Q: The target is large subunit ribosomal protein L7A from Candidatus Fimimonas, possibly one domain of it: MDNNTERTVVGKKQILRFTKANELKRIRIATDADADYVRAIVSVAKAHNVPVETEDTMEQIAHRYGIDVPCGAVGFLK

The starting binder is a nanobody, numbered sequentially along its chain: QVQLQESGGGLVQAGGSLRLSCAASGSTSGIKYMGWYRQAPGKQREFVAISRRRGIKYAGSVKGRFTISRDNAKNTVYLQMNSLEPEDTAVYYCNVLVKGVIYWGQGTQVTVSA

Backbone model:
Amino acid sequence: MDNNTERTVVGKKQILRFTKANELKRIRIATDADADYVRAIVSVAKAHNVPVETEDTMEQIAHRYGIDVPCGAVGFLK
Amino acid sequence: QVQLQESGGGLVQAGGSLRLSCAASGSTSGIKYMGWYRQAPGKQREFVAISRRRGIKYAGSVKGRFTISRDNAKNTVYLQMNSLEPEDTAVYYCNVLVKGVIYWGQGTQVTVSA
């Protein structure tokens, strides 16, 4: 599904911005992310018809997508 | 919008050294960090080293043998790899974080023979 060089967006503010601009093809949210964080992203993602996946922990997302801290969500650029 | 070009990979005998370079070009204003990751065949990509303005971090398996350095004026990050072991064999990727977006290079192959 993912490849090694797929461009990603991190950070709540940036994910929301790119979602509203219709620049994301999907979002992956960590299974252990904060509930308020999740609600904010899911609400905007649904409004813009962006699929959301919840398969990885914050640590797994950080490891897989090259992020230096535990990461609550990653968006994938179209 | 950001392009990364790795170089310096190759074939080296165990105990040897290599120096990798990665230059960022394009819309590079606001680089937050540059880092190195590696991926051996059939394995997940793993963290190697990262350089931020406020610090440097290494994976435990490379600490003491690898040194990351950064030239901010050239938007270039380096990885000096000493005392190489066959387990270091992998494709090495650099990445950067710019304004929330993570960009990856194409990778450079490092092969360490016994």

A: The structures and binding effects that follow are all computed, not measured.

Q: What does Gly100Met do in the binder's CDR3?

A: It is predicted to be tolerated. Methionine keeps glycine's backbone hydrogen bond with target Val10 and adds side-chain contact with target Val10 and Gln14. That extra surface brings no clear benefit, so the starting design remains the current lead.

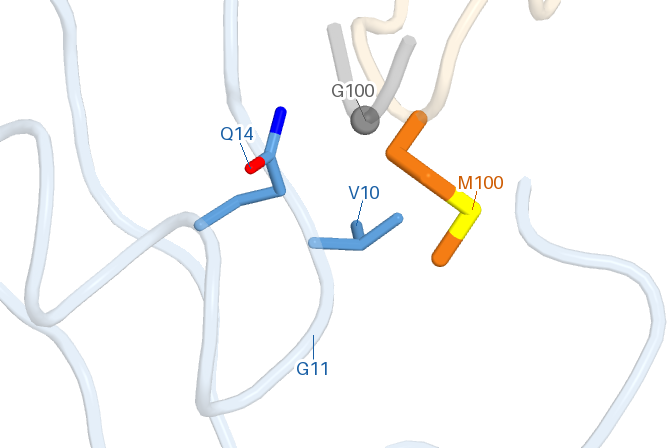
Gly100Met near target Val10, Gly11 and Gln14, with the old residue gray, the new one orange and the target blue. Here and below, any dashes link polar atoms that lie close in one sampled model; some don't hold up in repeat predictions, and the text doesn't count them.

Q: What about Asn95Lys together with Leu97Gly, both in CDR3?

A: This design ranks worse. Asn95 hydrogen-bonds to the backbone of target Gly66 and Leu97 grazes target Val10, but the variant cannot be placed reliably. A poorly accommodated charge or the lost hydrophobic side chain could be responsible.

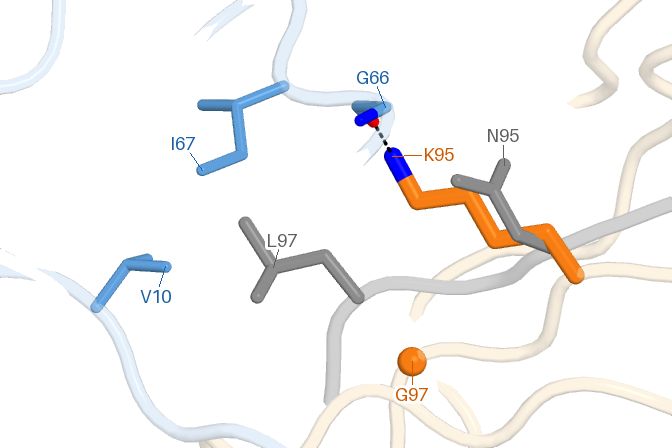
Asn95Lys and Leu97Gly with target Val10, Gly66 and Ile67.

Q: And Ile102Val, further along CDR3?

A: It ranks about level with the current lead and is not kept. Valine preserves the backbone hydrogen bond with target Thr8 and the contact with Val10 but loses target Ile67. The binder's Arg45 also gives up its bond to the backbone of target Arg64.

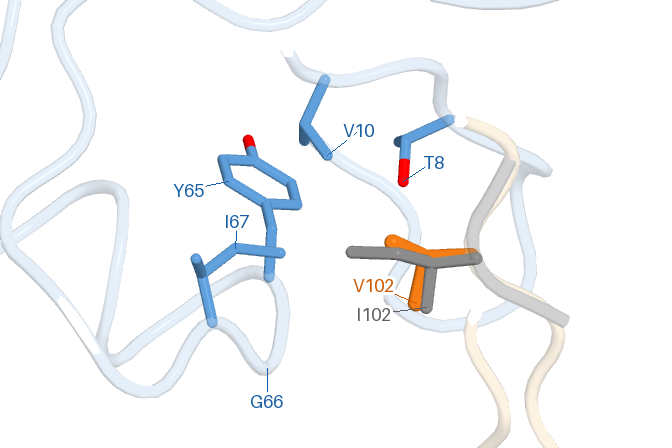
Ile102Val beside target Thr8, Val10 and Ile67.

Q: How does Val101Met fare next door?

A: It is predicted to be severely damaging. Valine rests against Phe18 on a target helix, whereas methionine leaves the binding arrangement uncertain. Both are hydrophobic, so shape may matter here as much as greasiness.

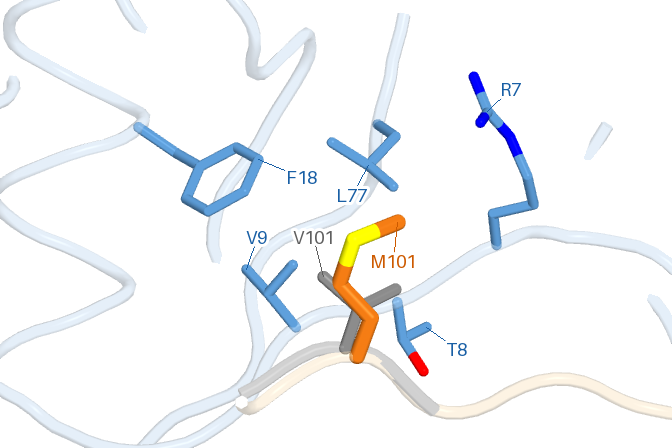
Val101Met among target Val9, Phe18 and Leu77.

Q: What happens with Asn95Tyr?

A: The ranking hardly moves, so Asn95 stays. Tyrosine keeps the bond to the backbone of target Gly66, adds one to that of Tyr65 and lies against both. Other contacts shift: binder Tyr33 trades its bond to target Gly66 for one to Asp68, and binder Ile50 loses target Asp68. Gains and losses may cancel.

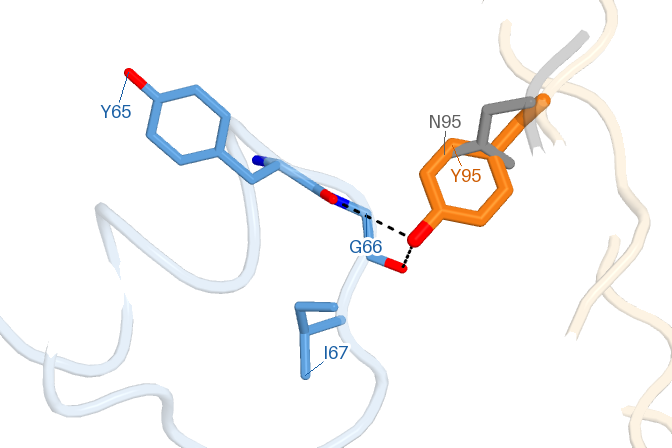
Asn95Tyr next to target Tyr65, Gly66 and Ile67.

Q: What about Val101Trp?

A: It underperforms badly in silico. Valine's contact with target Phe18 gives way to no dependable placement. Tryptophan's large, rigid rings may simply not fit there.

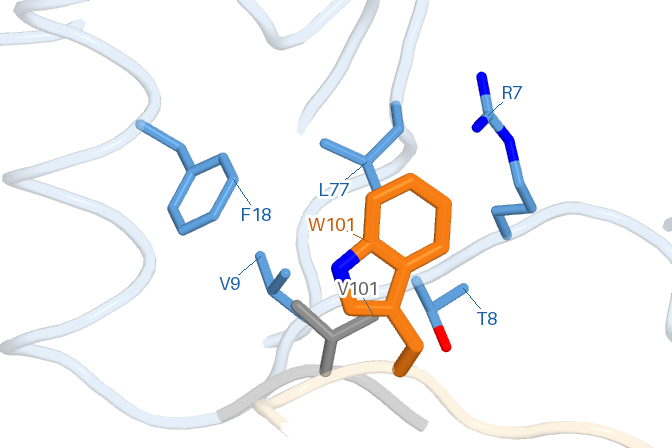
Val101Trp among target Val9, Phe18 and Leu77.

Q: What is the effect of Tyr103Lys, at the end of CDR3?

A: The design is predicted to bind much more weakly. Tyrosine lies against target Arg7, and with lysine the complex is no longer well defined. Repulsion between the two positive charges is a plausible cause.

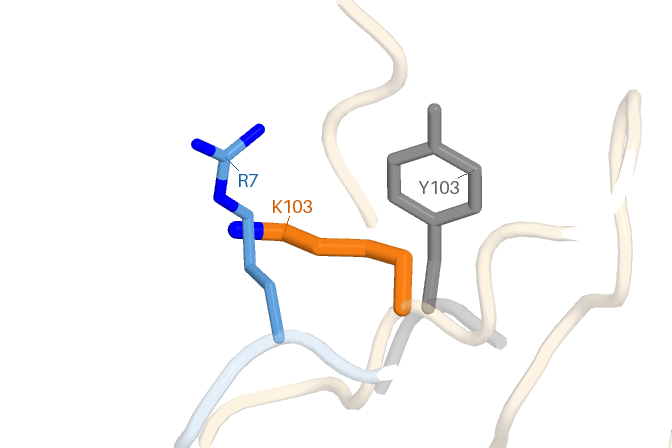
Tyr103Lys beside target Arg7.

Q: And Tyr103Leu?

A: This substitution is predicted to be tolerated, though it is not adopted. Leucine still touches target Arg7, which suggests that an uncharged side chain can serve here without an aromatic ring.

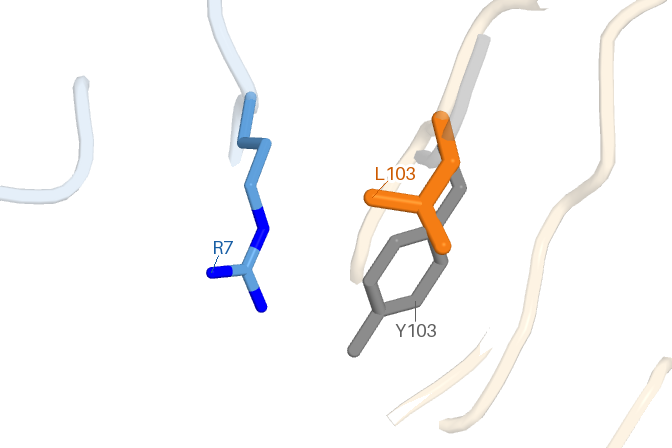
Tyr103Leu beside target Arg7.

Q: How does Ile102Lys compare with the current lead?

A: It ranks worse. Isoleucine bonds to the backbone of target Thr8 and nestles against Val10 and Ile67, while the lysine design has no trustworthy placement. Those nonpolar neighbours probably make a poor setting for a charge.

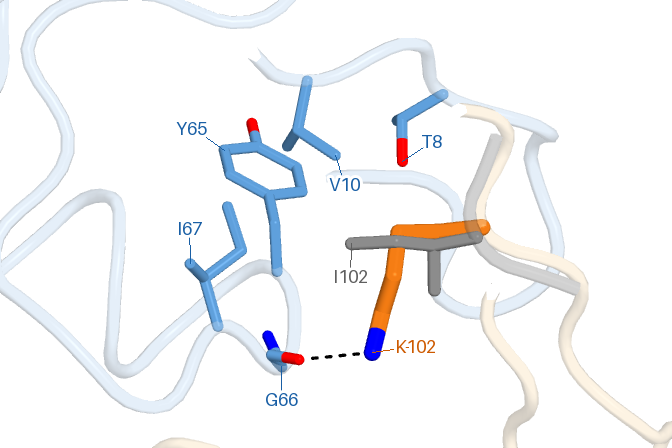
Ile102Lys near target Thr8, Val10 and Ile67.

Q: What does Arg52Asp do in CDR2?

A: It is predicted to be damaging. Arginine forms a salt bridge with target Asp68, and after the charge reversal the docking is uncertain. Two neighbouring aspartates would be expected to repel.

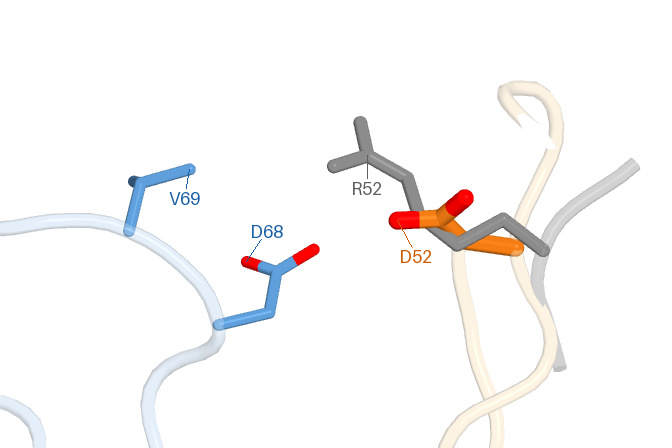
Arg52Asp, overlaid on the earlier design's pose, with target Asp68 and Val69.

Q: What about Leu97Phe in CDR3?

A: It is predicted to bind more tightly and becomes the current lead. Leucine only brushes Val10 on the target's strand, whereas phenylalanine sits firmly against it. The broader ring probably covers this hydrophobic spot better.

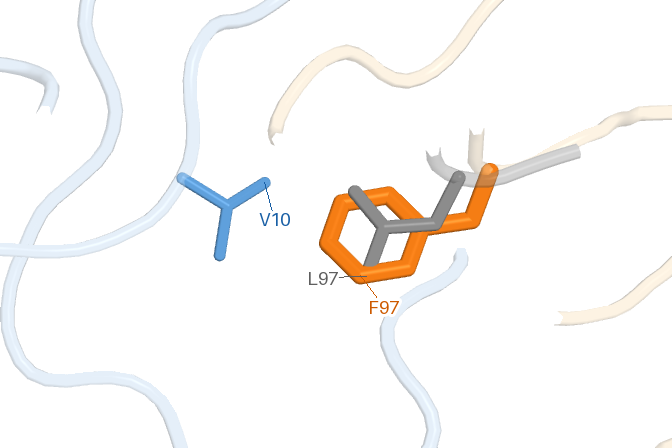
Leu97Phe beside target Val10.

Q: How does Gly100Ile fare?

A: It ranks far worse. Glycine supplies the backbone bond with target Val10, and the isoleucine design has no clear binding arrangement. Since methionine is tolerated in the starting design, branching close to the backbone may be the difficulty rather than size.

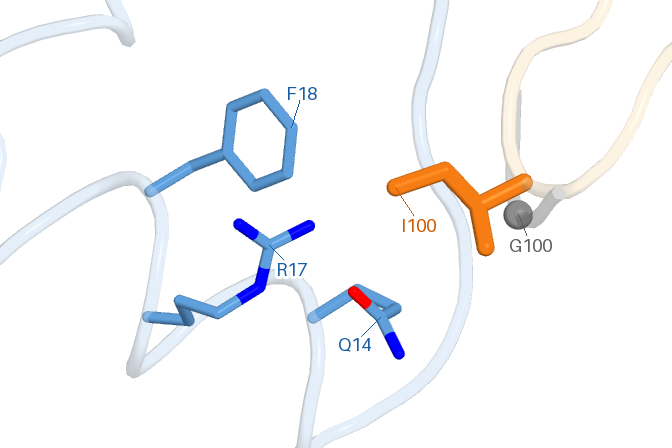
Gly100Ile near target Gln14, Arg17 and Phe18.

Q: What does Ile102Val do with Phe97 in place?

A: It outperforms the current lead in silico and is carried forward. The backbone bond with target Thr8 survives, while side-chain contacts with Val10 and Ile67 drop away, so the contacts do not explain the gain. Its neutral result in the starting design suggests that the effect depends on Phe97.

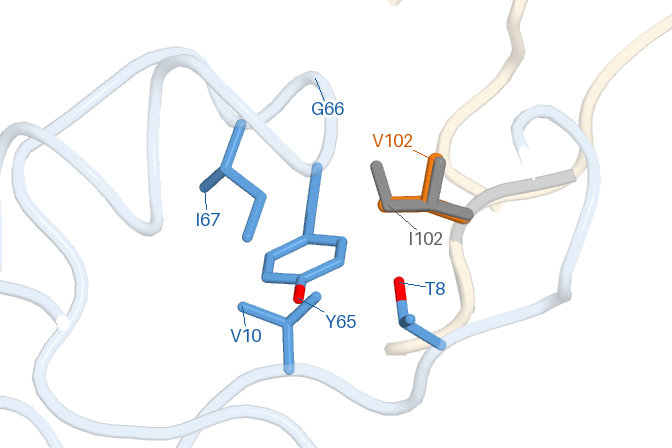
Ile102Val beside target Thr8, Val10 and Ile67.

Q: And Val101Ile?

A: It is predicted to be tolerated, with no gain to justify keeping it. In the current lead, valine only skims target Arg7, Thr8, Val9, Phe18 and Leu77, while isoleucine makes firmer contact with Leu77. Unlike methionine and tryptophan, it retains valine's compact, branched shape, which may be why it fits.

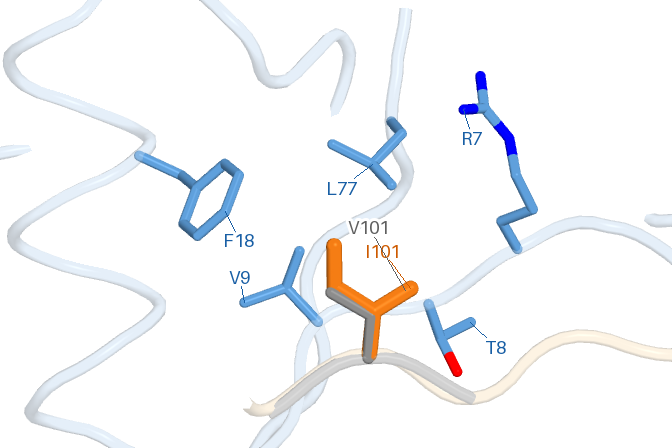
Val101Ile among target Val9, Phe18 and Leu77.

Q: What happens when Val102Tyr and Tyr103Trp come together?

A: The pair is predicted to be highly damaging. Val102 bonds to the backbone of target Thr8 and Tyr103 leans on target Arg7, but the variant cannot be positioned with any certainty. The added bulk may crowd the backbone pairing, although neither substitution can be singled out.

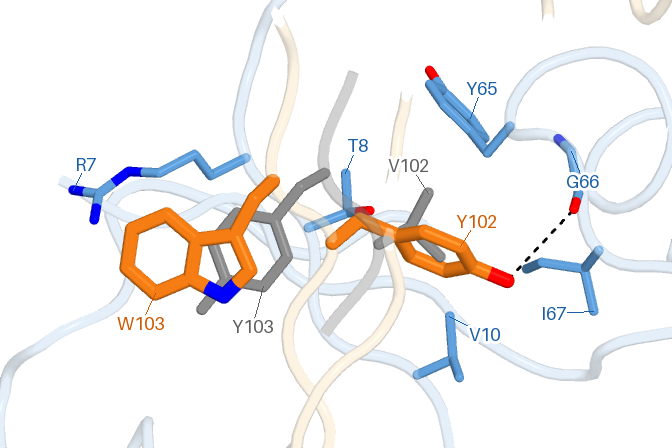
Val102Tyr and Tyr103Trp near target Arg7, Thr8 and Val10.

Q: What about Tyr33Phe in CDR1?

A: It is predicted to be advantageous and joins the current lead. Removing the hydroxyl costs a hydrogen bond to the backbone of target Gly66, but the ring still meets target Asp68, and binder Val101 now settles against target Leu77. The binder may seat itself better without that bond.

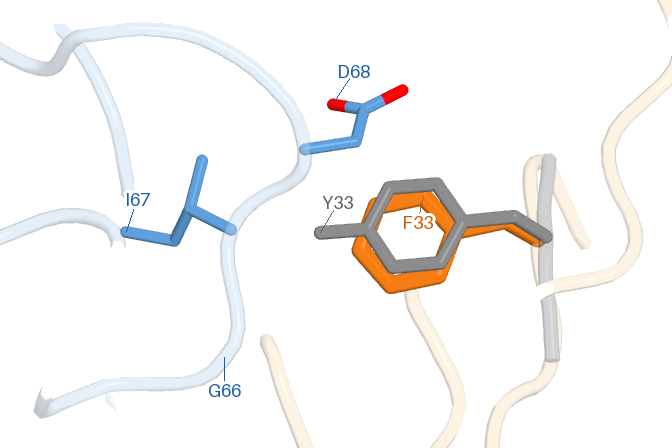
Tyr33Phe next to target Gly66, Ile67 and Asp68.

Q: How do Val101Ile and Tyr103Ser fare together?

A: The design ranks better, and both substitutions are kept. Where valine contacts target Leu77, isoleucine reaches both Leu77 and Phe18, while serine retains only a faint touch of tyrosine's contact with target Arg7. Fuller hydrophobic packing may help, but Val101Ile alone is neutral on an earlier lead and Tyr103Ser is not tried alone, so neither gets the credit.

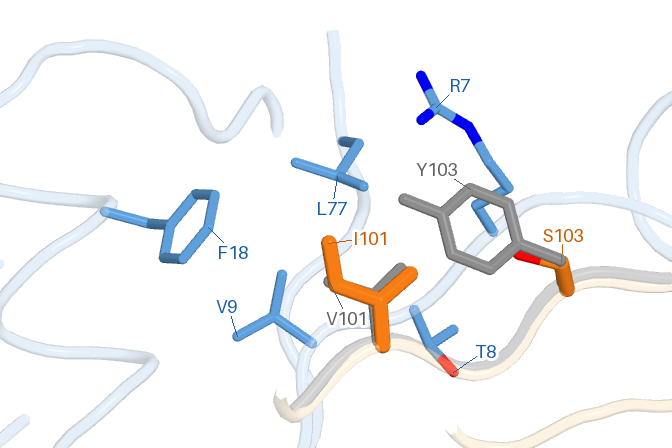
Val101Ile and Tyr103Ser with target Arg7, Phe18 and Leu77.

Q: What does Arg53Ser do in CDR2?

A: It ranks much the same, and the current lead stands. Neither side chain makes lasting contact with the target, which fits the lack of change.

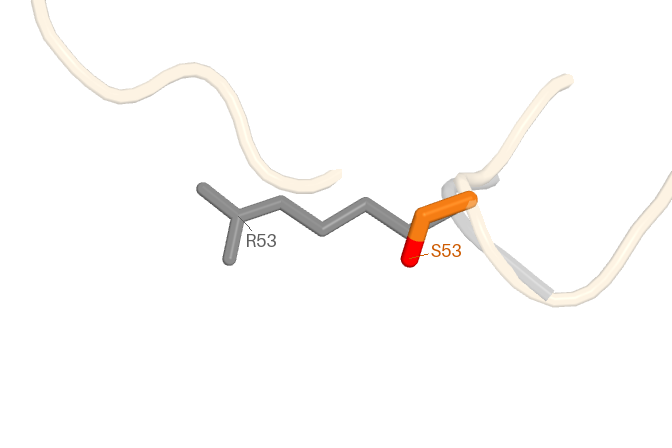
Arg53Ser, with no target residue close enough to be drawn.

Q: Which design is best overall?

A: The one carrying Tyr33Phe, Leu97Phe, Val101Ile, Ile102Val and Tyr103Ser. It ranks far better than the start, and its interface is predicted with confidence.

Its sequence is: QVQLQESGGGLVQAGGSLRLSCAASGSTSGIKFMGWYRQAPGKQREFVAISRRRGIKYAGSVKGRFTISRDNAKNTVYLQMNSLEPEDTAVYYCNVFVKGIVSWGQGTQVTVSA

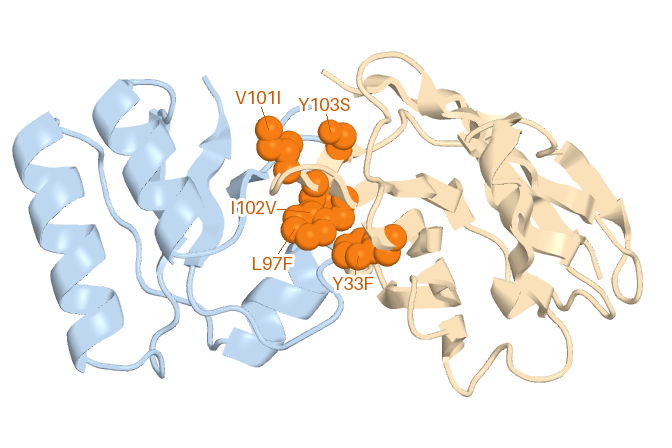
The final complex, with the target pale blue, the binder pale orange and the side chains that differ from the start as orange spheres.

Q: What does this target want from a binder?

A: The predictions favor a CDR3 that pairs with the target's strand, with binder Gly100 and Val102 making backbone bonds to target Val10 and Thr8. Around that pairing they favor well-fitted hydrophobic side chains: phenylalanine at binder position 97 over target Val10, a compact branched residue at 101 against target Phe18 and Leu77, and a small one at 102. Position 103 accepts tyrosine, leucine or, alongside Ile101, serine.

The target's stretch from Arg64 to Asp68 provides another anchor. Binder Asn95 bonds to the backbone of target Gly66, and binder Phe33 and Ile50 meet Asp68. The framework contributes too, with Tyr37 and Trp104 against target Gly66, Arg45 bonding to the backbones of target Asn4 and Arg64, and Tyr93 against target Thr5.

In the binder, the predictions argue against lysine at 102 or 103, methionine or tryptophan at 101, isoleucine at 100, and the pairs Lys95 with Gly97 and Tyr102 with Trp103. They also disfavor aspartate at 52, although Arg52's salt bridge is not among the final contacts. Overall, they favor a close fit around the paired backbones over simply adding bulk or hydrogen bonds.